Scientist: What is the target?

Colleague: It is 50S ribosomal protein L13 from the Parcubacteria group, a component of the large ribosomal subunit. The site combines a helical surface, bearing both greasy and charged side chains, with a neighbouring loop.

Scientist: Here is the target sequence: MIKHEINAENMSMGRVASQATHYLRGKHLPSFNPRILPQVEVTISNIDKIKFTGQKYAKKVFYHYSGYHGGLKTRKLSELWEKEPKEVVRYCVYRMLPKNKSRDKIIRHLKIN

And the starting nanobody: QVQLVETGGGLVQPGGSLKLSCAASGSIGFIFNMGWYRQAPGKQRELVATMFFSGSIKSEDSVKGRFTISRDNAKNTVYLQMNSLKPEDTAVYYCNARIIARDYYDYWGQGTQVTVSS

Backbone model:
């Protein structure tokens, strides 16, 4: 298992997720084979120090009361980040991975301290 | 456009077991997490256990070791196996799902009553 570490301090969420995805896919390796589950573990540290580019999460505010249809309430993505930061980072990586049978296995190689 | 349907509640003696089921139906987007909350009479709704898309679990300390959350992704269904039930577990149990599309949506079921009484 090849290990790679990413220090998220002063990195944007998008940059963190893009780098993690790159390494998790094993495309950086000369032995890369898309038919074989990549044997790369990625660890991300310091996600609490991720740099927000502008007010991106704050600007995606949807009002719970005014933005719903048929009684369904919507919630701000920034609320989800505040409540579940590790899972939001993991989600950002997950959606960048190819949508194939191995995606769920590859995401398990992602560790977040 | 998502409906959550709980089943499996009922009356059980202390020390007994129940298995709750919650099935999601409709135009289901990405399920970020899905799980269970409970509300006893006169109390606030509290988290029992929830499972994230990654398989990670978050649960209340008082139910750890007694309650086990599991899922069947093919059926968009989450289960709560409740063992060693106590009178203080008596509550209405609500299924909850946080679903992401362009934004995220917080869905709730109608609730199922669990009563633990001799």
């Amino acid at each position: 298992m090849i290990k790679h570490e990413i220090n998220a301090e002063n990195m944007s969420m998008g940059r963190v997720a893009s780098q993690a995805t790159h390494y998790l896919r094993g495309k950086h390796l000369p032995s890369f084979n898309p038919r074989i589950l990549p044997q790369v573990e990625v660890t991300i540290s310091n996600i609490d120090k991720i740099k927000f580019t502008g007010q991106k999460y704050a600007k995606k505010v949807f009002y719970h009361y005014s933005g719903y249809h048929g009684g369904l309430k919507t919630r701000k993505l920034s609320e989800l980040w505040e409540k579940e930061p590790k899972e939001v980072v993991r989600y950002c990586v997950y959606r960048m991975l190819p949508k194939n049978k191995s995606r769920d296995k590859i995401i398990r190689h992602l560790k977040i301290n | 456009q998502v409906q959550l349907v709980e089943t499996g509640g009922g009356l059980v003696q202390p020390g007994g077991s129940l298995k709750l089921s919650c099935a999601a139906s409709g135009s289901i987007g990405f399920i970020f997490n899905m799980g269970w909350y409970r509300q006893a009479p006169g109390k606030q709704r509290e988290l029992v256990a929830t499972m994230f898309f990654s398989g990670s679990i978050k649960s209340e300390d008082s139910v750890k070791g007694r309650f086990t959350i599991s899922r069947d992704n093919a059926k968009n269904t989450v289960y709560l196996q409740m063992n060693s039930l106590k009178p203080e577990d008596t509550a209405v149990y609500y299924c909850n799902a946080r679903i992401i599309a362009r934004d995220y949506y917080d869905y709730w079921g109608q609730g199922t009553q669990v009563t633990v009484s001799s």

How does it sit?

Colleague: Numbering is sequential along each chain, with no antibody scheme. The nanobody's CDR1 and CDR2 face the target's helical surface around E84, E87 and Y91, while CDR3 runs along the loop from L72 to R75. All structures and outcomes here are computed, so they are predictions of binding and not measurements.

Scientist: Each variant changes the nanobody and is compared with the current lead, initially the starting design. What about D103→R + D106→E in CDR3?

Colleague: D103 has no stable partner, and D106 rests against the target's R75 in a salt bridge. The pair is predicted to be beneficial and becomes the current lead. R103 reaches the target's Y65, while E106 keeps the bridge. The added contact may help, though the changes cannot be separated.

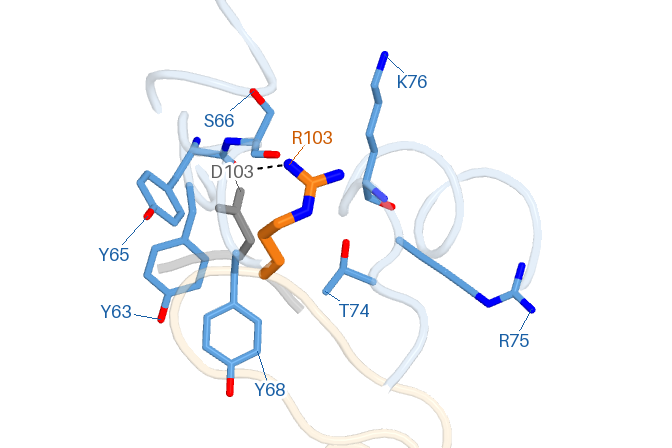
D103→R near the target's Y63, Y65 and R75, with the old side chain gray, the new one orange and target residues blue. Each close-up shows one of several predicted models, with close polar atoms joined by dashes; the text goes by what most predictions agree on, which may be fewer bonds.

Scientist: And F30→L + F52→Q + S56→F?

Colleague: F30 in CDR1 lies against the target's Y91 and Y94. In CDR2, F52 covers its E84 and E87, and S56 hydrogen-bonds to E87. The modelled interface deteriorates sharply. L30 still meets both tyrosines, but Q52 touches only E87 and F56 lies against R90. The nanobody shifts, and its Y104 loses a backbone hydrogen bond to R75. Removing the original rings may unseat it.

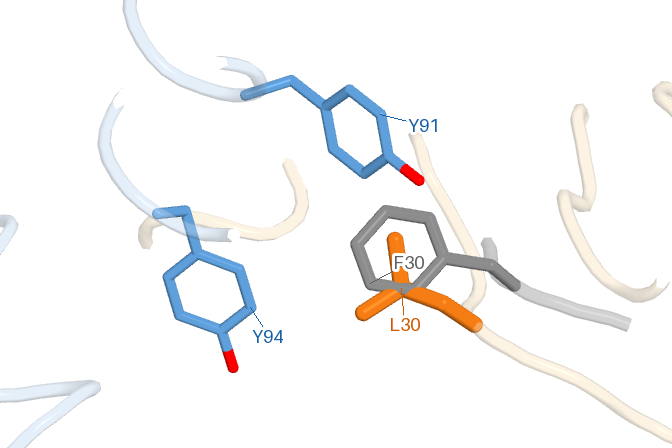
F30→L beside the target's Y91 and Y94.

Scientist: What happens with F30→I + Y104→V?

Colleague: F30 sits on those tyrosines. Y104 in CDR3 makes that backbone bond and touches the target's R75, L77 and L80. This variant scores below the current lead. Both replacements keep their partners, although the nanobody's S54 loses touch with R90, so the contacts explain little.

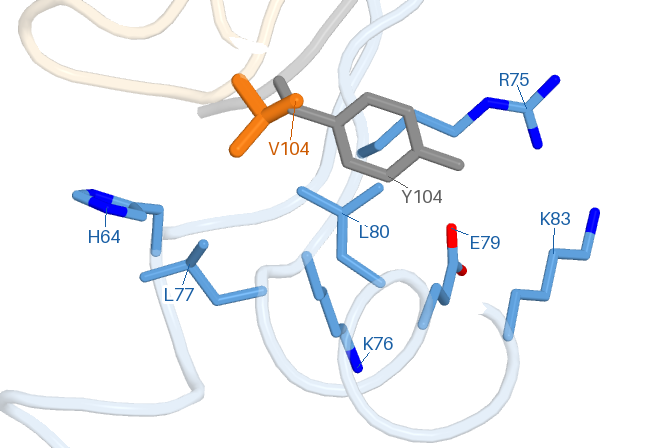
Y104→V among the target's R75, L77 and L80.

Scientist: How about F53→I + R103→Y + Y104→F?

Colleague: F53 in CDR2 contacts the target's R90, Y91 and Y94, R103 touches Y65, and Y104 lies along R75, L77 and L80. The combination is predicted to be severely damaging. No reliable binding arrangement emerges, leaving the cause unclear.

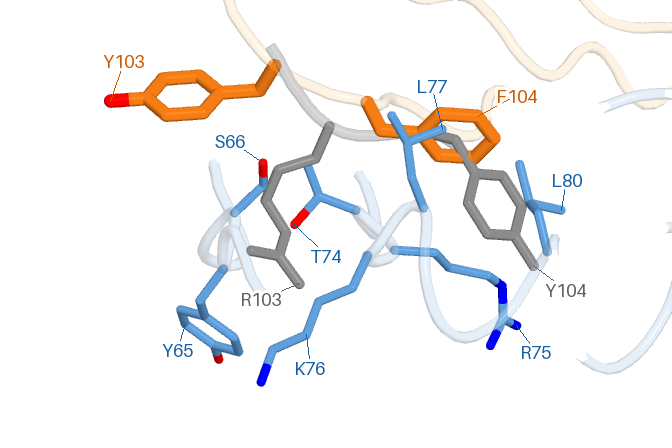
Y104→F and R103→Y near the target's Y65, R75, L77 and L80.

Scientist: Suppose it is F53→N + R103→K.

Colleague: These replace the ring against R90 and the tyrosines, and the arginine against Y65. The result is predicted to be neutral, and the current lead stays. In a shifted pose, N53 hydrogen-bonds to R90 and makes a backbone-mediated bond with E87, while K103 has no lasting partner. Polar bonds may offset the lost packing.

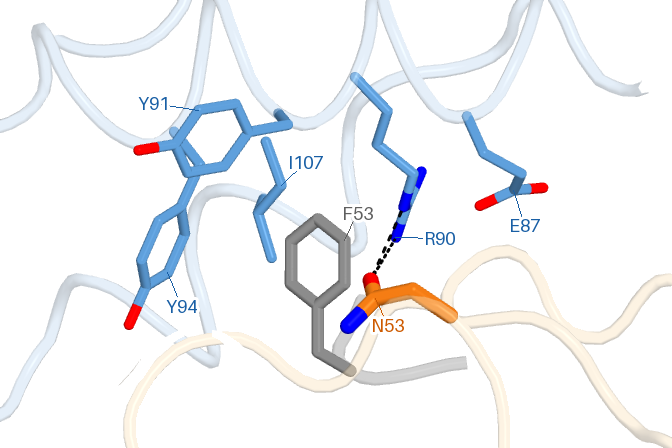
F53→N near the target's E87, R90, Y91 and Y94.

Scientist: And F53→N + A101→D + Y104→P?

Colleague: F53 and Y104 have the contacts just described, and A101 in CDR3 has no regular partner. The modelled interface improves, making this the current lead. N53 hydrogen-bonds to R90, the nanobody's S54 adds a backbone-mediated bond with E87, and D101 stays unengaged. P104 gives up L77 but keeps L80 and the backbone bond to R75. Proline may stiffen the loop in a useful shape, though its contribution is not isolated.

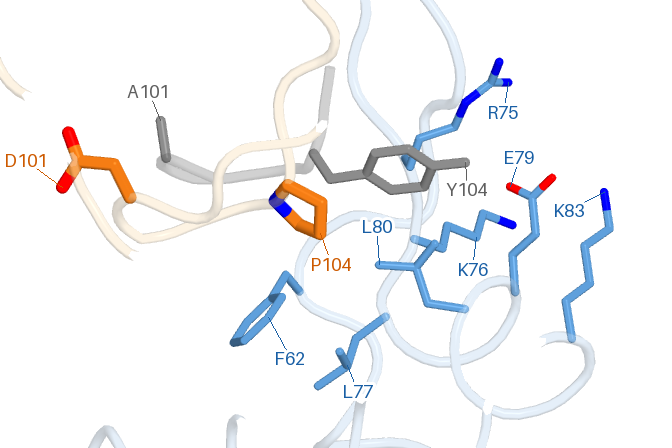
Y104→P and A101→D near the target's R75, L77 and L80.

Scientist: What does F52→R + K58→R do?

Colleague: F52 lies across E84 and E87, and the nanobody's K58 forms a salt bridge with E84. The variant scores far below the current lead. R52 now bridges to E84, R58 finds no partner, and N53 loses its bond to R90. Opposite charges look attractive here, but a flexible arginine may replace the flat ring poorly.

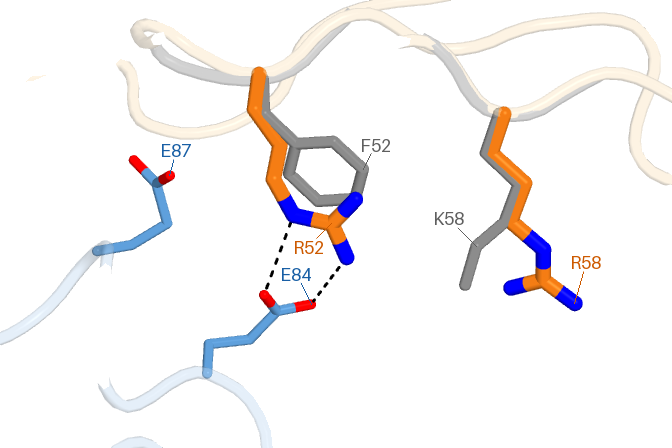
F52→R and K58→R by the target's E84 and E87, with the old binder laid onto the new pose.

Scientist: Then F52→H + I100→F?

Colleague: F52 covers the two glutamates, and I100 in CDR3 touches the target's Y91. This is predicted to be strongly deleterious, with no dependable pose. Histidine may be too polar, or phenylalanine too bulky, but neither can be singled out.

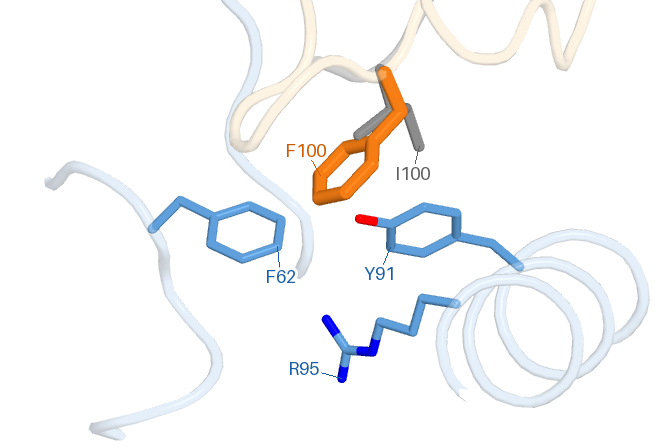
I100→F near the target's F62, Y91 and R95, with the variant laid onto the earlier design's pose.

Scientist: What about F52→R + E106→D?

Colleague: Besides the ring over E84 and E87, this alters E106, which has a salt bridge to R75 and a backbone bond to the target's K73. The modelled interface deteriorates greatly. R52 pairs with E84, K58 loses its own bridge there, and D106 disengages. The arginine seems to displace an existing interaction instead of adding one.

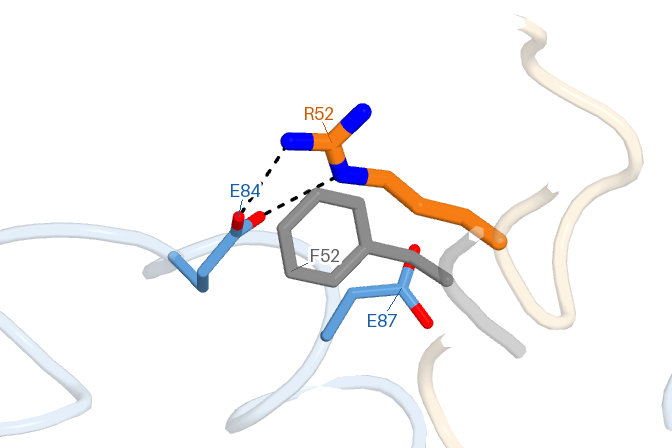
F52→R beside the target's E84 and E87.

Scientist: How does F32→D + P104→A fare?

Colleague: F32 in CDR1 nestles among the target's L80, E84, E87 and V88, while P104 meets R75 and L80. The pair is predicted to be very damaging, and the nanobody has no credible placement. Aspartate would put a negative charge between two glutamates, and alanine may loosen CDR3.

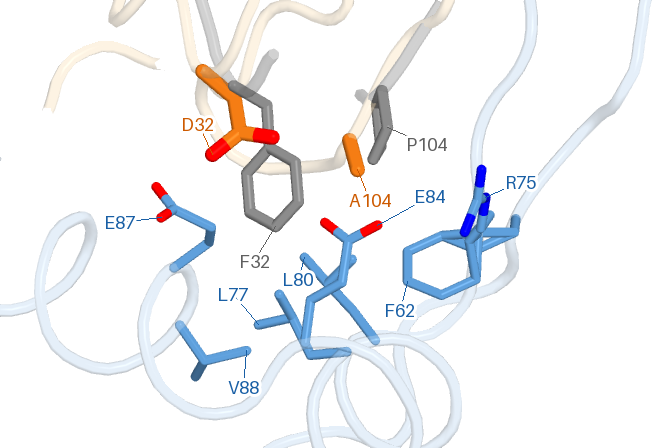
P104→A and F32→D near the target's R75, L80, E84, E87 and V88.

Scientist: And S56→D + R103→F + P104→D?

Colleague: S56 only grazes E87, R103 now rests on the target's H69, and P104 holds R75 and L80. This scores below the current lead. The pose moves, neither F103 nor D104 keeps a partner, and D56 sits close to E87. Charge repulsion and the lost backbone bond at 104 are both plausible costs.

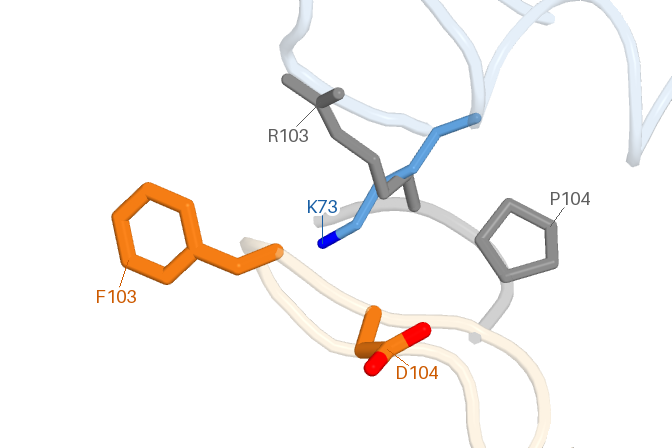
P104→D and R103→F near the target's K73, with the old binder laid onto the new pose.

Scientist: What of F30→I + F52→R?

Colleague: F30 contacts Y91 and Y94, and F52 contacts E84 and E87. Replacing both is predicted to be highly deleterious. There is no trustworthy pose to inspect, though the result fits the idea that these rings help seat the nanobody.

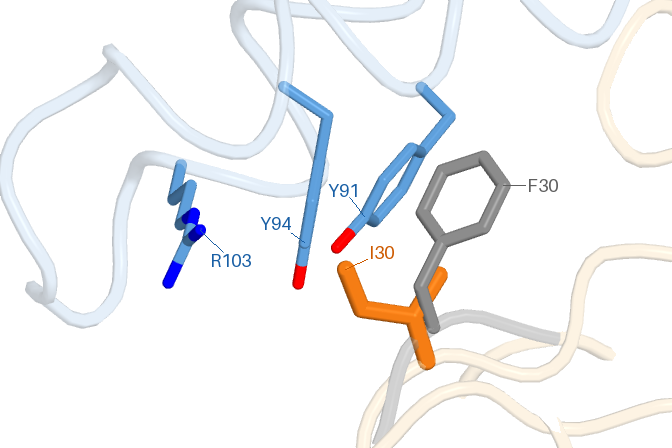
F30→I near the target's Y91 and Y94, with the variant laid onto the earlier design's pose.

Scientist: Consider F30→S + R103→F.

Colleague: F30 leans on the tyrosine pair and R103 on H69. The variant scores far below the current lead and yields no convincing complex. Serine is probably too small to cover the tyrosines, but the change at 103 could also contribute.

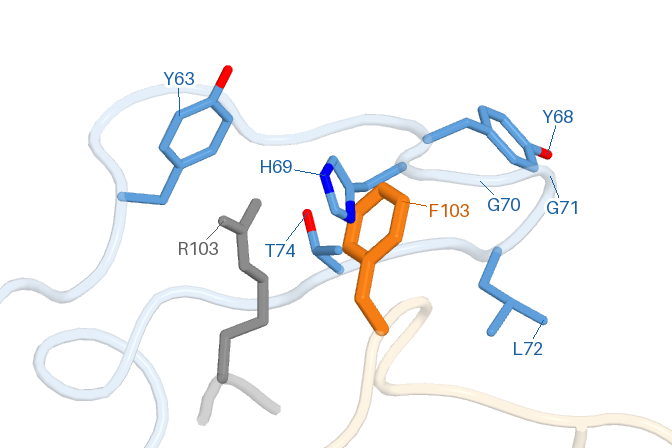
R103→F near the target's Y63, Y68 and H69, with the variant laid onto the earlier design's pose.

Scientist: How about F30→Y + R98→T?

Colleague: F30 lies on Y91 and Y94, while R98 in CDR3 sits near the target's R75, positive against positive. The pair is predicted to be advantageous and is carried forward as the current lead. Y30 keeps both tyrosines, and T98 touches and hydrogen-bonds to R75, although E106 loses its bridge there. Keeping a ring while relieving repulsion is a likely explanation, with the credit undivided.

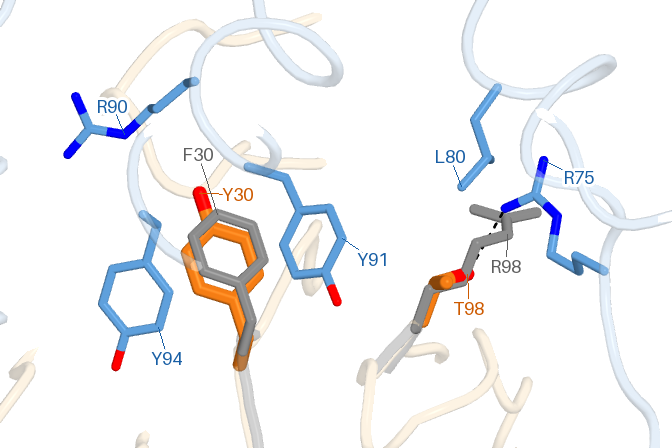
F30→Y and R98→T with the target's R75, Y91 and Y94.

Scientist: And S54→L + Y107→F?

Colleague: S54 in CDR2 bonds to E87 through both side chain and backbone, and touches R90. Y107 in CDR3 rests on the target's L72. The modelled interface deteriorates. L54 touches K86, E87 and R90 but keeps only the backbone-mediated bond, while F107 scarcely reaches L72. Either missing hydroxyl could matter, even though the nanobody's N53 and S56 gain bonds to E87.

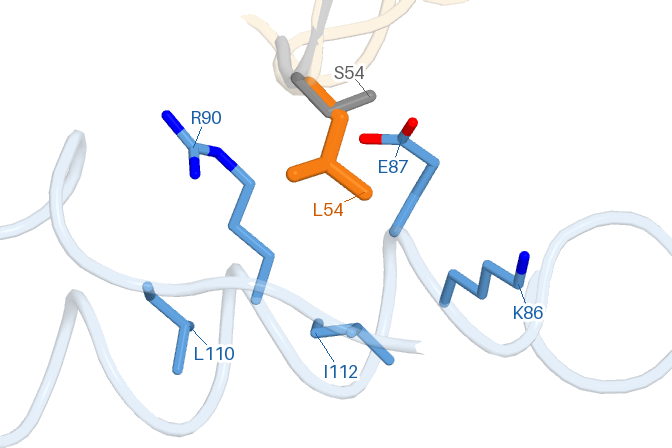
S54→L near the target's K86, E87 and R90.

Scientist: What happens with F32→G + F52→M + E106→D?

Colleague: F32 and F52 lie on the patch around E84 and E87. E106 now has a salt bridge and a backbone bond to K73, and touches R75. This is predicted to be severely deleterious, with no reliable docking. Stripping both rings probably removes much of the packing, which obscures any effect of D106.

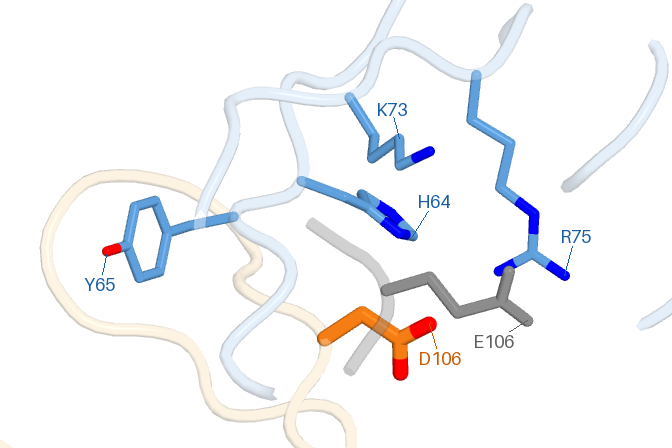
E106→D near the target's K73 and R75.

Scientist: And K58→R + E106→L?

Colleague: K58 bridges to E84, and E106 to K73. These changes are predicted to be tolerated, scoring about level with the current lead, which stays. R58 preserves its bridge. L106 keeps the backbone bond and lies against K73 and R75, suggesting that packing can stand in for charge there. The result also points to R52 as the likelier problem in the earlier double-arginine variant.

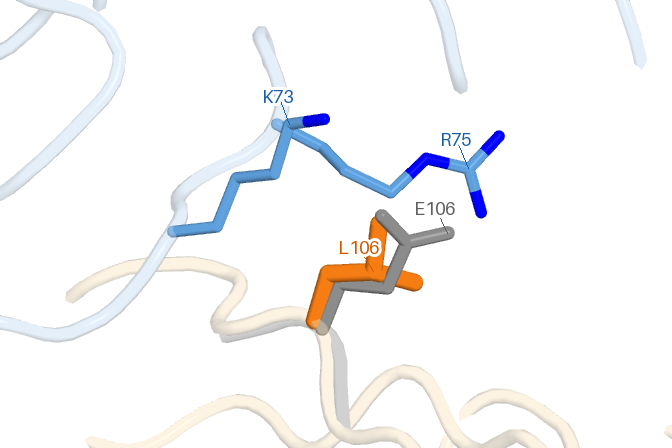
E106→L beside the target's K73 and R75.

Scientist: What about F32→I + N53→D?

Colleague: F32 contacts L80, E84, E87 and V88, and N53 hydrogen-bonds to R90. The variant scores far below the current lead. D53 forms salt bridges with the target's R90 and R108, but I32 merely brushes L80, and S54 loses its backbone-mediated bond with E87. The new bridges apparently cannot make up for those losses.

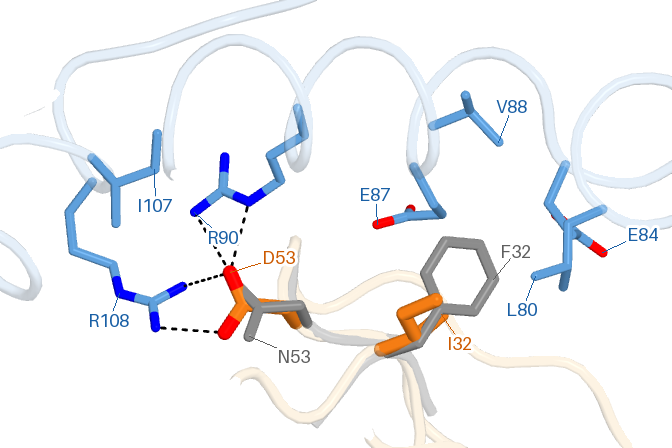
F32→I and N53→D near the target's L80, E87, V88, R90 and R108.

Scientist: Which design comes out best overall?

Colleague: The one carrying F30→Y + F53→N + R98→T + A101→D + D103→R + Y104→P + D106→E. It scores far above the start, with a confidently predicted interface. Its sequence is: QVQLVETGGGLVQPGGSLKLSCAASGSIGYIFNMGWYRQAPGKQRELVATMFNSGSIKSEDSVKGRFTISRDNAKNTVYLQMNSLKPEDTAVYYCNATIIDRRPYEYWGQGTQVTVSS

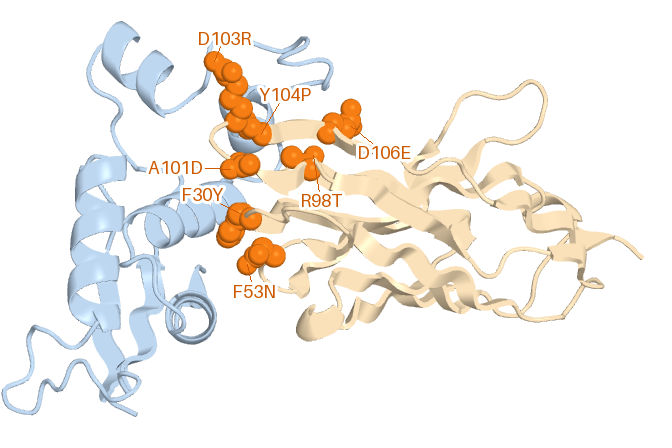
The whole final complex, with the target pale blue, the binder pale orange and the side chains that differ from the start as orange spheres.

Scientist: So what does this target want from a binder?

Colleague: On the helical surface, the predictions favor aromatic rings: tyrosine or phenylalanine at nanobody position 30 against Y91 and Y94, F32 against L80 and V88, and F52 across E84 and E87. Around them they favor polar partners, with N53 for R90, S54 for E87, and lysine or arginine at 58 for E84.

Along the target's loop, they favor backbone pairing, from P104 to R75 and from position 106 to K73, where glutamate or leucine serves. A small, neutral T98 suits R75, while R103 and Y105 engage H69, and Y105 and Y107 cover L72.

They disfavor giving up the rings at 30, 32 or 52, even for a salt bridge, and placing like charges near R75 or E87. Because the changes always come in groups, the recurring pattern at those rings is firmer evidence than the verdict on any single substitution.